Substitutions in a minibinder against a DUF3783 protein

The starting design is a 91-residue minibinder modeled against a DUF3783 domain-containing protein from Neglectibacter timonensis. All structures and effects on binding described here are computed, and none has been tested experimentally.

Target: MSVPTILLYEIDPQKESRLKLLCLALKIKVRQVKKEEYQETLAALCGMEPLLGGLYSGSELGEEMLVMANFPTRLLEAFLQKYRRKKLAPIALKAVLTETNLRWDSLQLHEELKREHEEMHGVEKG

Starting binder: MSLEEKVKKEVSKVVRKHFQDDSLELELLPMELPEEAPKDRKTVPGLFRVRSPGSELDINMTVRIPKAFVEAIKKDQPPSGENLIQFLLKN

Predicted structure:
């Protein structure tokens, strides 16, 4: 059985510290993804495959991002409820690990999430 | 049953399997498409409200639905859900 895992990207340090404590209490494995790892697959970052060992040297994402892997419903509910109760500022880019995106790297995921986010909100500016 | 209801039914099966929760209720929400067409023509987006009875779970989630998934449903054939991309939108 796969361990519930959360990947954290460029999270504000105060929020990150509180997220780590919240995840510890819920038995969620936390991985703080380093920029150098951004070209690893999401599957490798979640411990499902060996890391490739590449060293990405490009730009940061420039914003916070979060990926949830192997979360059953009750865990997802508990995580979101505790997050809300801590009154932490929301993280706009949140994704769930799927059979499709587990083969992507973090850069591909970030690009997709930004496009989806802008598509969902672009009509209001028109 | 309408195509939209059929699609919702089949997407619900995939989401319930993904989250390991057969009780999840999904509602397809109206979605405003941008005036520019997306360049990705192999999938269509669907906005879903996902709730769990007897709990406080109530989230909105964008799902990328493969066009082949929709075509299978139109033909009353079982669609494959392995290609769904699921994104959580913050509410």
């Amino acid at each position: 059985m796969s361990v519930p895992t959360i990947l954290l990207y460029e999270i504000d340090p105060q929020k990150e510290s509180r997220l780590k404590l919240l995840c510890l209490a819920l038995k969620i494995k936390v991985r703080q993804v380093k920029k150098e790892e951004y070209q690893e697959t999401l599957a490798a970052l979640c411990g499902m495959e060996p890391l490739l060992g590449g060293l990405y040297s490009g730009s940061e994402l420039g914003e916070e991002m979060l990926v949830m892997a192997n979360f059953p419903t009750r865990l997802l509910e508990a995580f979101l409820q505790k997050y809300r109760r801590k009154k932490l500022a929301p993280i706009a880019l949140k994704a769930v690990l799927t059979e499709t995106n587990l083969r992507w790297d973090s850069l591909q995921l970030h690009e997709e999430l930004k496009r989806e986010h802008e598509e969902m909100h672009g009509v209001e500016k028109g | 049953m309408s195509l939209e209801e059929k699609v919702k039914k089949e997407v619900s099966k995939v989401v319930r399997k993904h989250f390991q929760d057969d009780s999840l209720e999904l509602e397809l929400l109206p979605m405003e498409l941008p005036e520019e067409a997306p360049k990705d023509r192999k999938t269509v987006p669907g906005l879903f409200r996902v709730r769990s009875p007897g709990s406080e779970l109530d989230i909105n989630m964008t799902v990328r639905i493969p066009k082949a998934f929709v075509e299978a449903i139109k033909k009353d054939q079982p669609p494959s859900g392995e290609n769904l991309i699921q994104f959580l939108l913050k509410n």

The binder's first helix sets His18 against target Val96 and Thr98, and Phe19 against target Leu76. Its loops reach target Thr73, Glu77 and Thr100, while its Met31, Glu32, Pro34 and Arg64 face the target helix bearing Glu116 through Val123. Each variant alters the parent, the best binder so far, and is compared with it.

What does His18Gln + Arg64Met do, given that His18 rests on target Val96 and Thr98, and Arg64, in strand 3, forms salt bridges with target Glu116 and Glu119? The variant ranks better and becomes the parent. Gln18 stays against Val96 and hydrogen bonds to the backbone of target Leu97, while Met64 lies against Glu116 without the salt bridges. The new hydrogen bond may help, but neither substitution is tested alone.

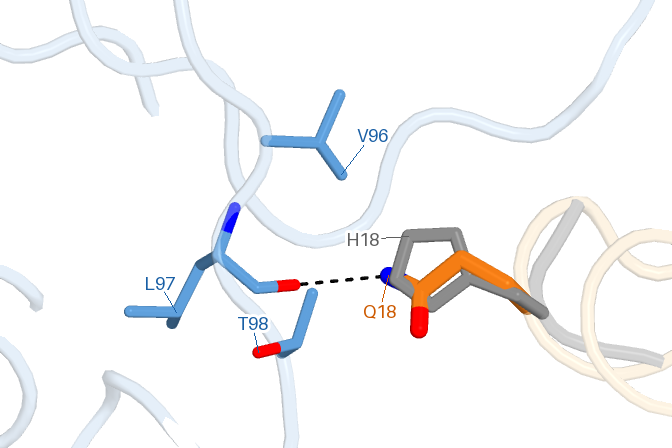
His18Gln, with the old side chain gray, the new one orange, and target Val96, Leu97 and Thr98 blue. Only one of the repeated predictions is pictured each time, with dashes for its possible hydrogen bonds; a bond that most other predictions lack is treated as absent in the text.

Binder loop residue Gln20 grazes target Pro72, and Phe87 in strand 4 covers target Val96 and Thr98. How does Gln20Gly + Phe87Glu fare? It ranks far worse. The binder cannot be placed reliably, so its contacts are unknown. Putting a charge where a ring covered a largely nonpolar patch is a plausible cause, though glycine may also loosen the loop.

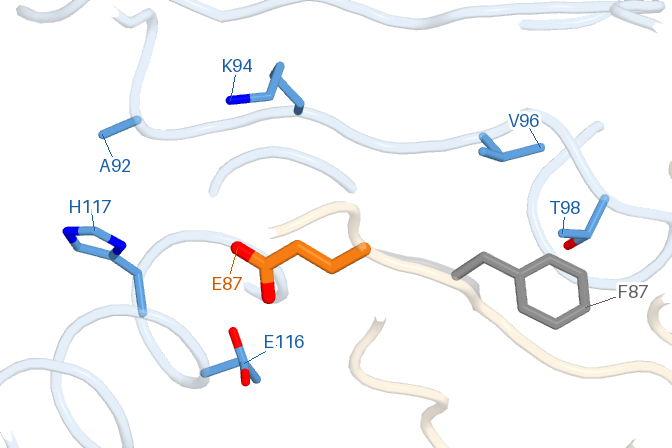
Phe87Glu overlaid on the parent's pose, near target Lys94, Val96 and Thr98.

What follows from Leu88Ile, at a strand 4 position now lying against target Leu113 and Glu116? The predicted effect is positive, and Ile88 is kept. It touches the same residues, so contacts do not explain the gain. Its beta-branched side chain may suit the strand better.

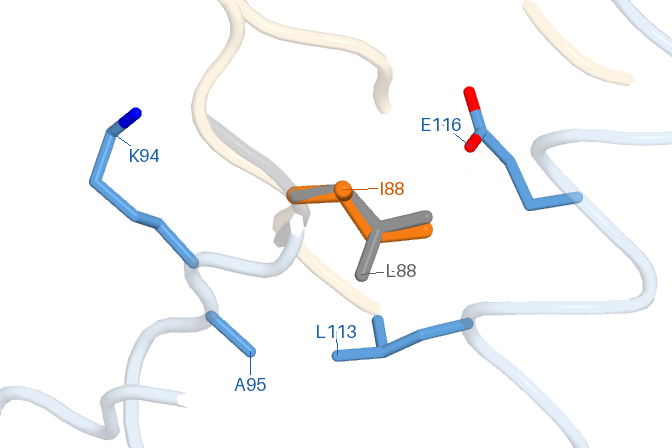
Leu88Ile among target Lys94, Ala95, Leu113 and Glu116.

Binder loop residue Glu32 only brushes target Val123. How does Glu32Met compare? It ranks about the same, and the parent stays. Met32 finds no steady partner. Binder Met64 settles against target Glu116 while binder Met31 leaves target Met120, changes that may offset each other.

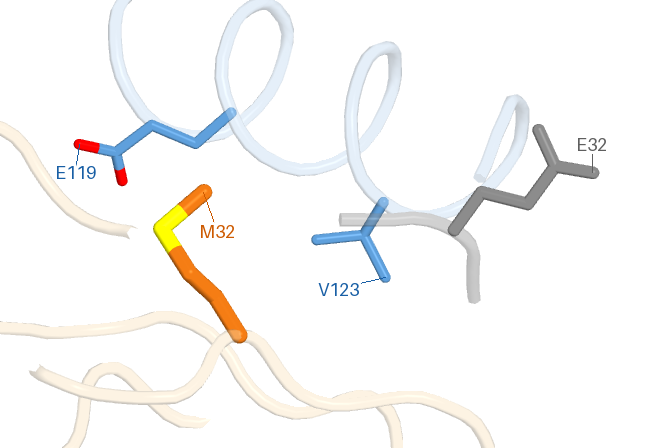
Glu32Met near target Glu119 and Val123, with the parent overlaid on the variant's pose.

Binder Phe19 contacts target Leu76 and shares a backbone hydrogen bond with target Thr73. Binder loop residue Glu56 hydrogen bonds to target Gln81 and, through its backbone, to the like-charged Glu77. What comes of Phe19Tyr + Glu56Arg? The pair is computed to be strongly unfavorable. The Leu76 contact and Glu77 bond survive, but the Thr73 and Gln81 bonds go, as does the bond from binder Thr62 to target Glu116. These losses may outweigh any relief of charge repulsion.

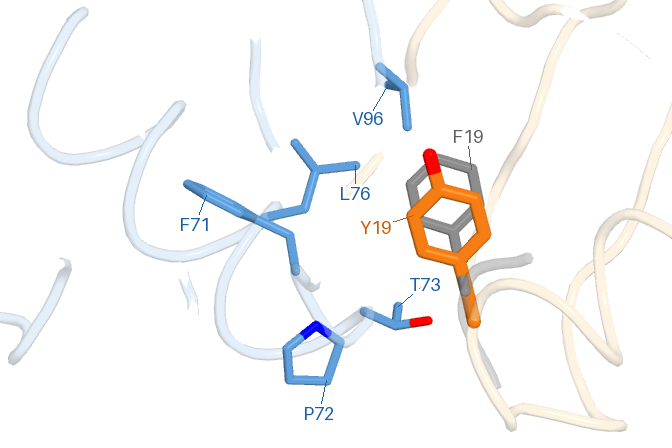
Phe19Tyr beside target Phe71, Pro72, Thr73, Leu76 and Val96.

What about Met64Ala + Ile85Leu, where Met64 lightly touches target Glu116 and the loop backbone at Ile85 bonds to target Thr100? This variant ranks worse. Ala64 just reaches target Glu112, the Leu85 backbone bonds to target Thr98 instead, and binder Thr62 loses its bond to Glu116. Alanine may be too small here, but either substitution could be responsible.

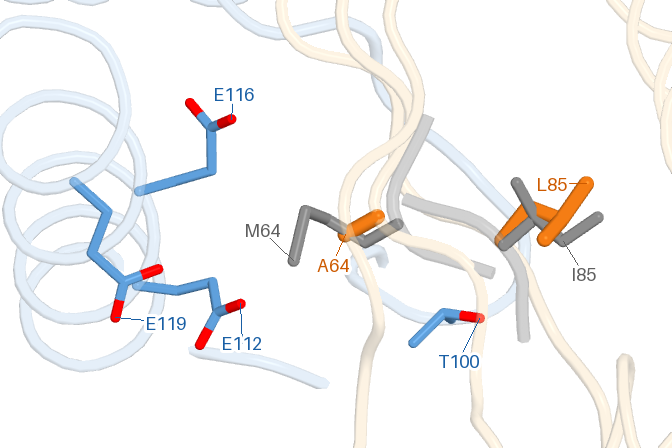
Met64Ala + Ile85Leu with target Thr100, Glu112, Glu116 and Glu119.

With binder Glu32 skimming target Val123 and the loop backbone at binder Leu84 bonded to target Thr100, how does Glu32Met + Leu84Asn rank? It ranks better, and both are carried forward. Met32 now lies on target Glu119 and Val123, and Asn84 keeps the backbone bond. Binder Pro30, Arg41 and Thr62 gain contacts with target Val123, Glu112 and Met120, respectively, while binder Met31 leaves Met120. Since Glu32Met alone was neutral, Asn84 probably contributes, by itself or together with Met32.

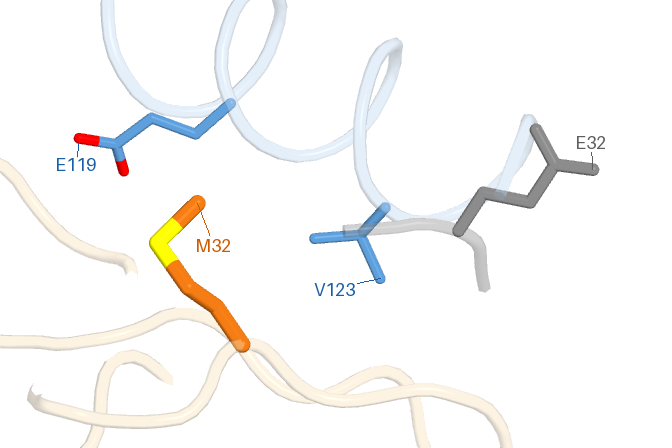
Glu32Met beside target Glu119 and Val123, with the parent superposed on the new pose.

Binder Pro30, in strand 1, rests on target Val123, and binder Met64 on target Glu116. What is the effect of Pro30Met + Met64His? The predicted effect is strongly negative. Both contacts persist, and His64 adds a hydrogen bond to target Glu112. However, binder Gln86 loses its own bond to Glu112, binder Lys90 its salt bridge to Glu116, and binder Met32 its contact with Val123. Histidine may disturb the polar network, or proline's rigidity may be missed.

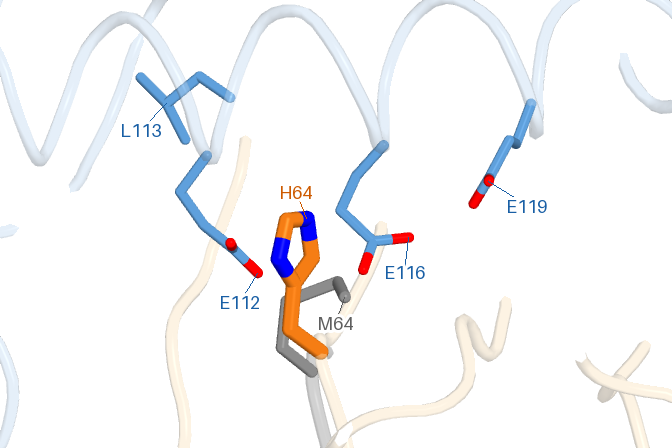
Met64His facing target Glu112, Leu113, Glu116 and Glu119.

Binder loop residue Leu24 grazes target Thr73, while Leu89 in strand 4 nestles against target Met68, Leu76 and Lys94, pairing backbones with Lys94. Where does Leu24Met + Leu89Gln land? It ranks far worse. Met24 sits more fully on Thr73, but Gln89 only brushes target Arg84 and Lys94, and binder Gln86 and Met32 lose contacts too. A polar amide probably suits the nonpolar site poorly, although that substitution is not isolated.

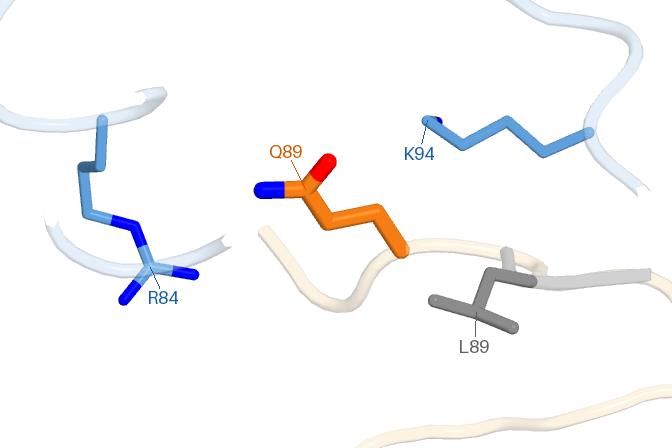
Leu89Gln near target Arg84 and Lys94, with the parent overlaid on the variant's pose.

The backbone of binder Ile85 now bonds to target Thr98 and Thr100. What does Ile85Met bring? It is computed to be favorable and joins the parent. Met85 retains only the Thr98 bond, so the contacts leave the gain unexplained.

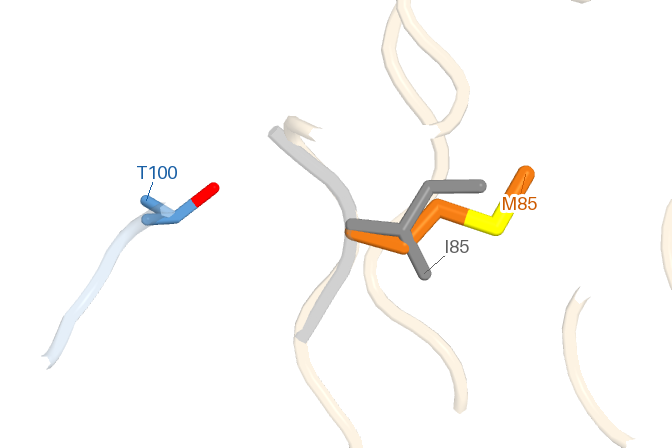
Ile85Met next to target Thr100.

How does Met32Ile fare, with Met32 lying across target Glu119 and Val123? The ranking is essentially unchanged, and Met32 stays. Ile32 touches the same pair, and binder Gln20 gains contact with target Pro72. Either nonpolar side chain seems adequate here.

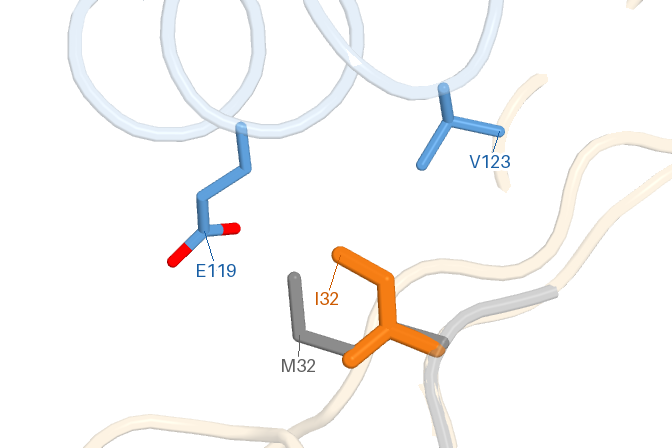
Met32Ile with target Glu119 and Val123.

In the binder's loops, Arg41 lies against target Arg115 and forms salt bridges with target Glu112 and Glu119, while binder Lys90 pairs with target Glu116. What happens with Arg41Lys + Lys90Asp? The predicted effect is large and negative. Lys41 bridges to Glu116 and Glu119, Asp90 scarcely reaches target Lys94, and binder Met32, Leu57 and Thr62 lose contacts. Reversing a positive charge beside this acidic helix is a likely cost, though the change at 41 may share the blame.

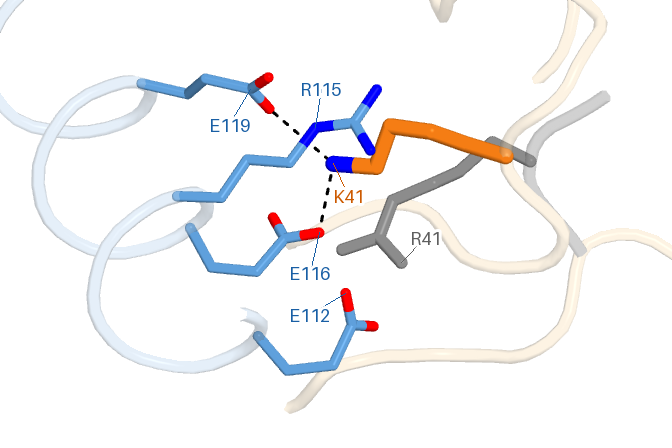
Arg41Lys among target Glu112, Arg115, Glu116 and Glu119.

Binder Phe19 now touches target Leu76 and Val96 and keeps its backbone bond to target Thr73. How does Phe19His compare? It ranks worse. His19 makes only glancing contacts, the backbone bond is gone, and binder Leu57 leaves Leu76. The smaller, more polar ring probably fills this hydrophobic site less well.

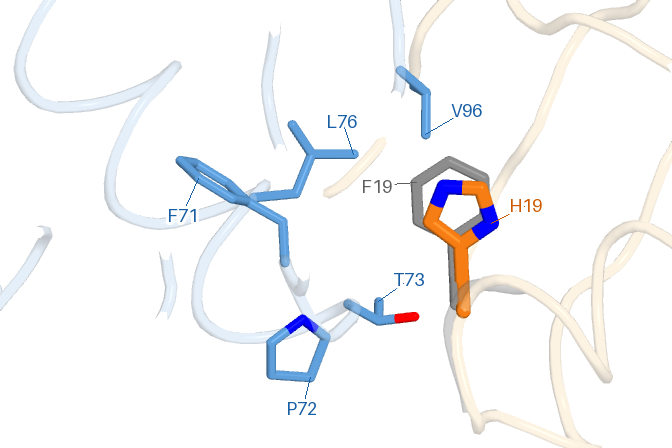
Phe19His near target Phe71, Pro72, Thr73, Leu76 and Val96.

What does Ser52Ala do at a loop position that skims target Thr73? The predicted effect is neutral, and the parent is retained. Ala52 makes the same faint contact, suggesting that the hydroxyl contributes little.

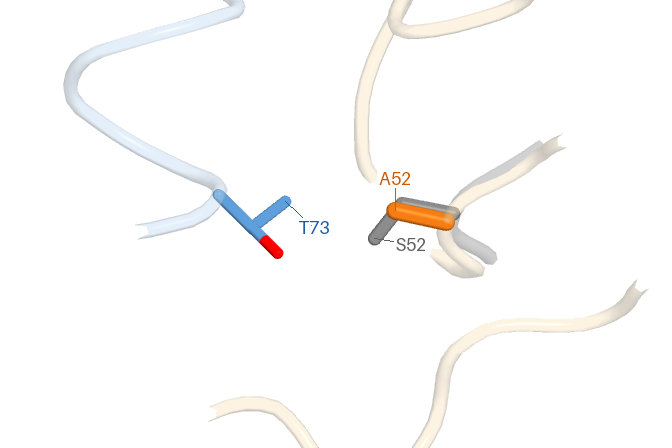
Ser52Ala beside target Thr73.

With binder Phe19 on target Leu76 and Val96, and binder Ser52 at the edge of target Thr73, how does Phe19Met + Ser52Gln rank? It ranks far worse. Gln52 settles against Thr73, but Met19 only grazes its site and loses the backbone bond. Binder Gln18 leaves Val96, and binder Leu57 leaves Leu76. A flexible chain may be a poor stand-in for the flat ring, although Gln52 could also contribute.

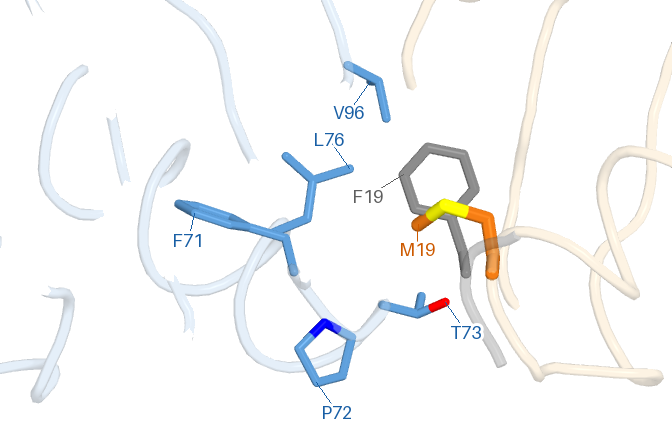
Phe19Met with target Phe71, Pro72, Thr73, Leu76 and Val96.

Binder Phe87 covers target Val96 and Thr98, and binder Leu89 meets target Met68, Leu76 and Lys94. What results from Phe87Glu + Leu89Met? It is computed to be highly unfavorable. The backbone pairing with Val96 and Lys94 holds, and Met89 still reaches Met68 and Leu76, but the ring's packing is gone, and binder Pro30 and Met32 lose their contacts. Both variants with Glu87 fare badly, which points to the lost ring without isolating it.

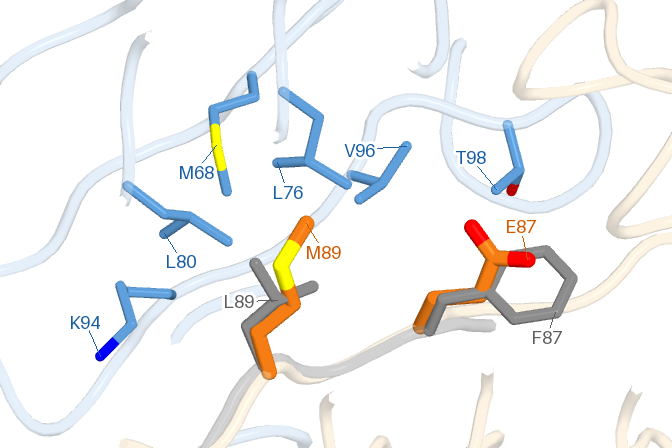
Phe87Glu + Leu89Met with target Met68, Leu76, Leu80, Lys94, Val96 and Thr98.

The binder's C-terminal Asn91 touches target Pro90 and hydrogen bonds to target Lys94 and the backbone of target Ile91. What does Asn91Gln change? It ranks about level with the parent and is not kept. Gln91 retains only the Pro90 contact, while binder Asn83 gains a backbone bond with target Thr100. The lost bonds may matter little, or the new one may compensate.

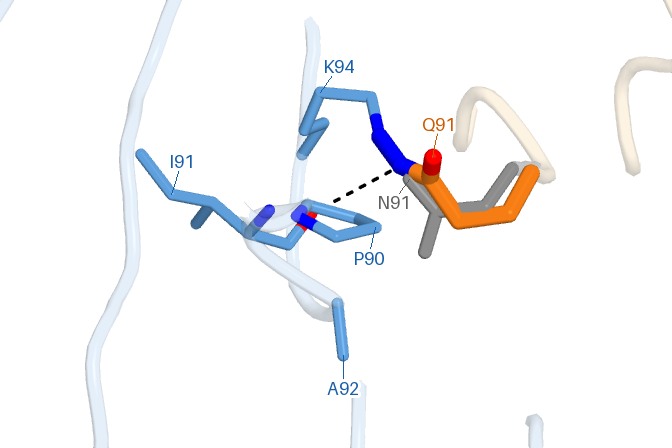
Asn91Gln beside target Pro90, Ile91, Ala92 and Lys94.

The best design carries His18Gln + Glu32Met + Arg64Met + Leu84Asn + Ile85Met + Leu88Ile. It ranks far better than the start, and its interface is predicted with confidence.

Final binder: MSLEEKVKKEVSKVVRKQFQDDSLELELLPMMLPEEAPKDRKTVPGLFRVRSPGSELDINMTVMIPKAFVEAIKKDQPPSGENNMQFILKN

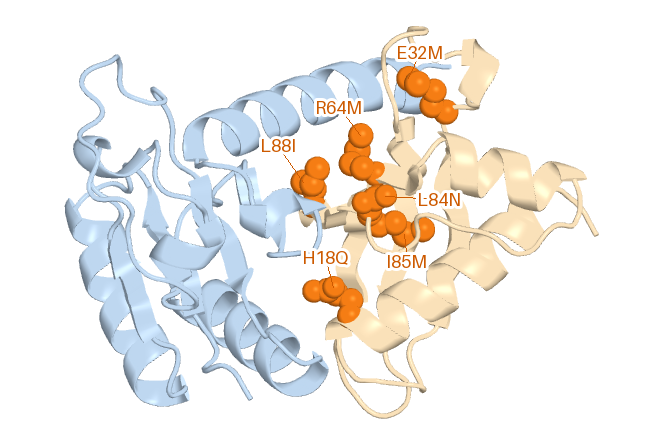
The final complex, with the target pale blue, the binder pale orange, and side chains that differ from the start as orange spheres.

The predictions favor a binder strand that pairs with the target backbone at Lys94 and Val96 and carries nonpolar side chains: Phe87 over target Val96 and Thr98, Ile88 toward target Leu113, and Leu89 against target Met68 and Leu76. Binder Phe19 completes this patch, with Gln18 bonding to the target backbone nearby. Along the target's acidic helix, the favored binder places positive Arg41 and Lys90, with methionine at 64 and methionine or isoleucine at 32. Binder Met85, and probably Asn84, help for reasons the contacts do not show, while positions 52 and 91 tolerate conservative changes. The predictions argue against replacing Phe19 and, on the evidence of paired substitutions only, against acidic residues at 87 or 90, a polar residue at 89, and alanine or histidine at 64.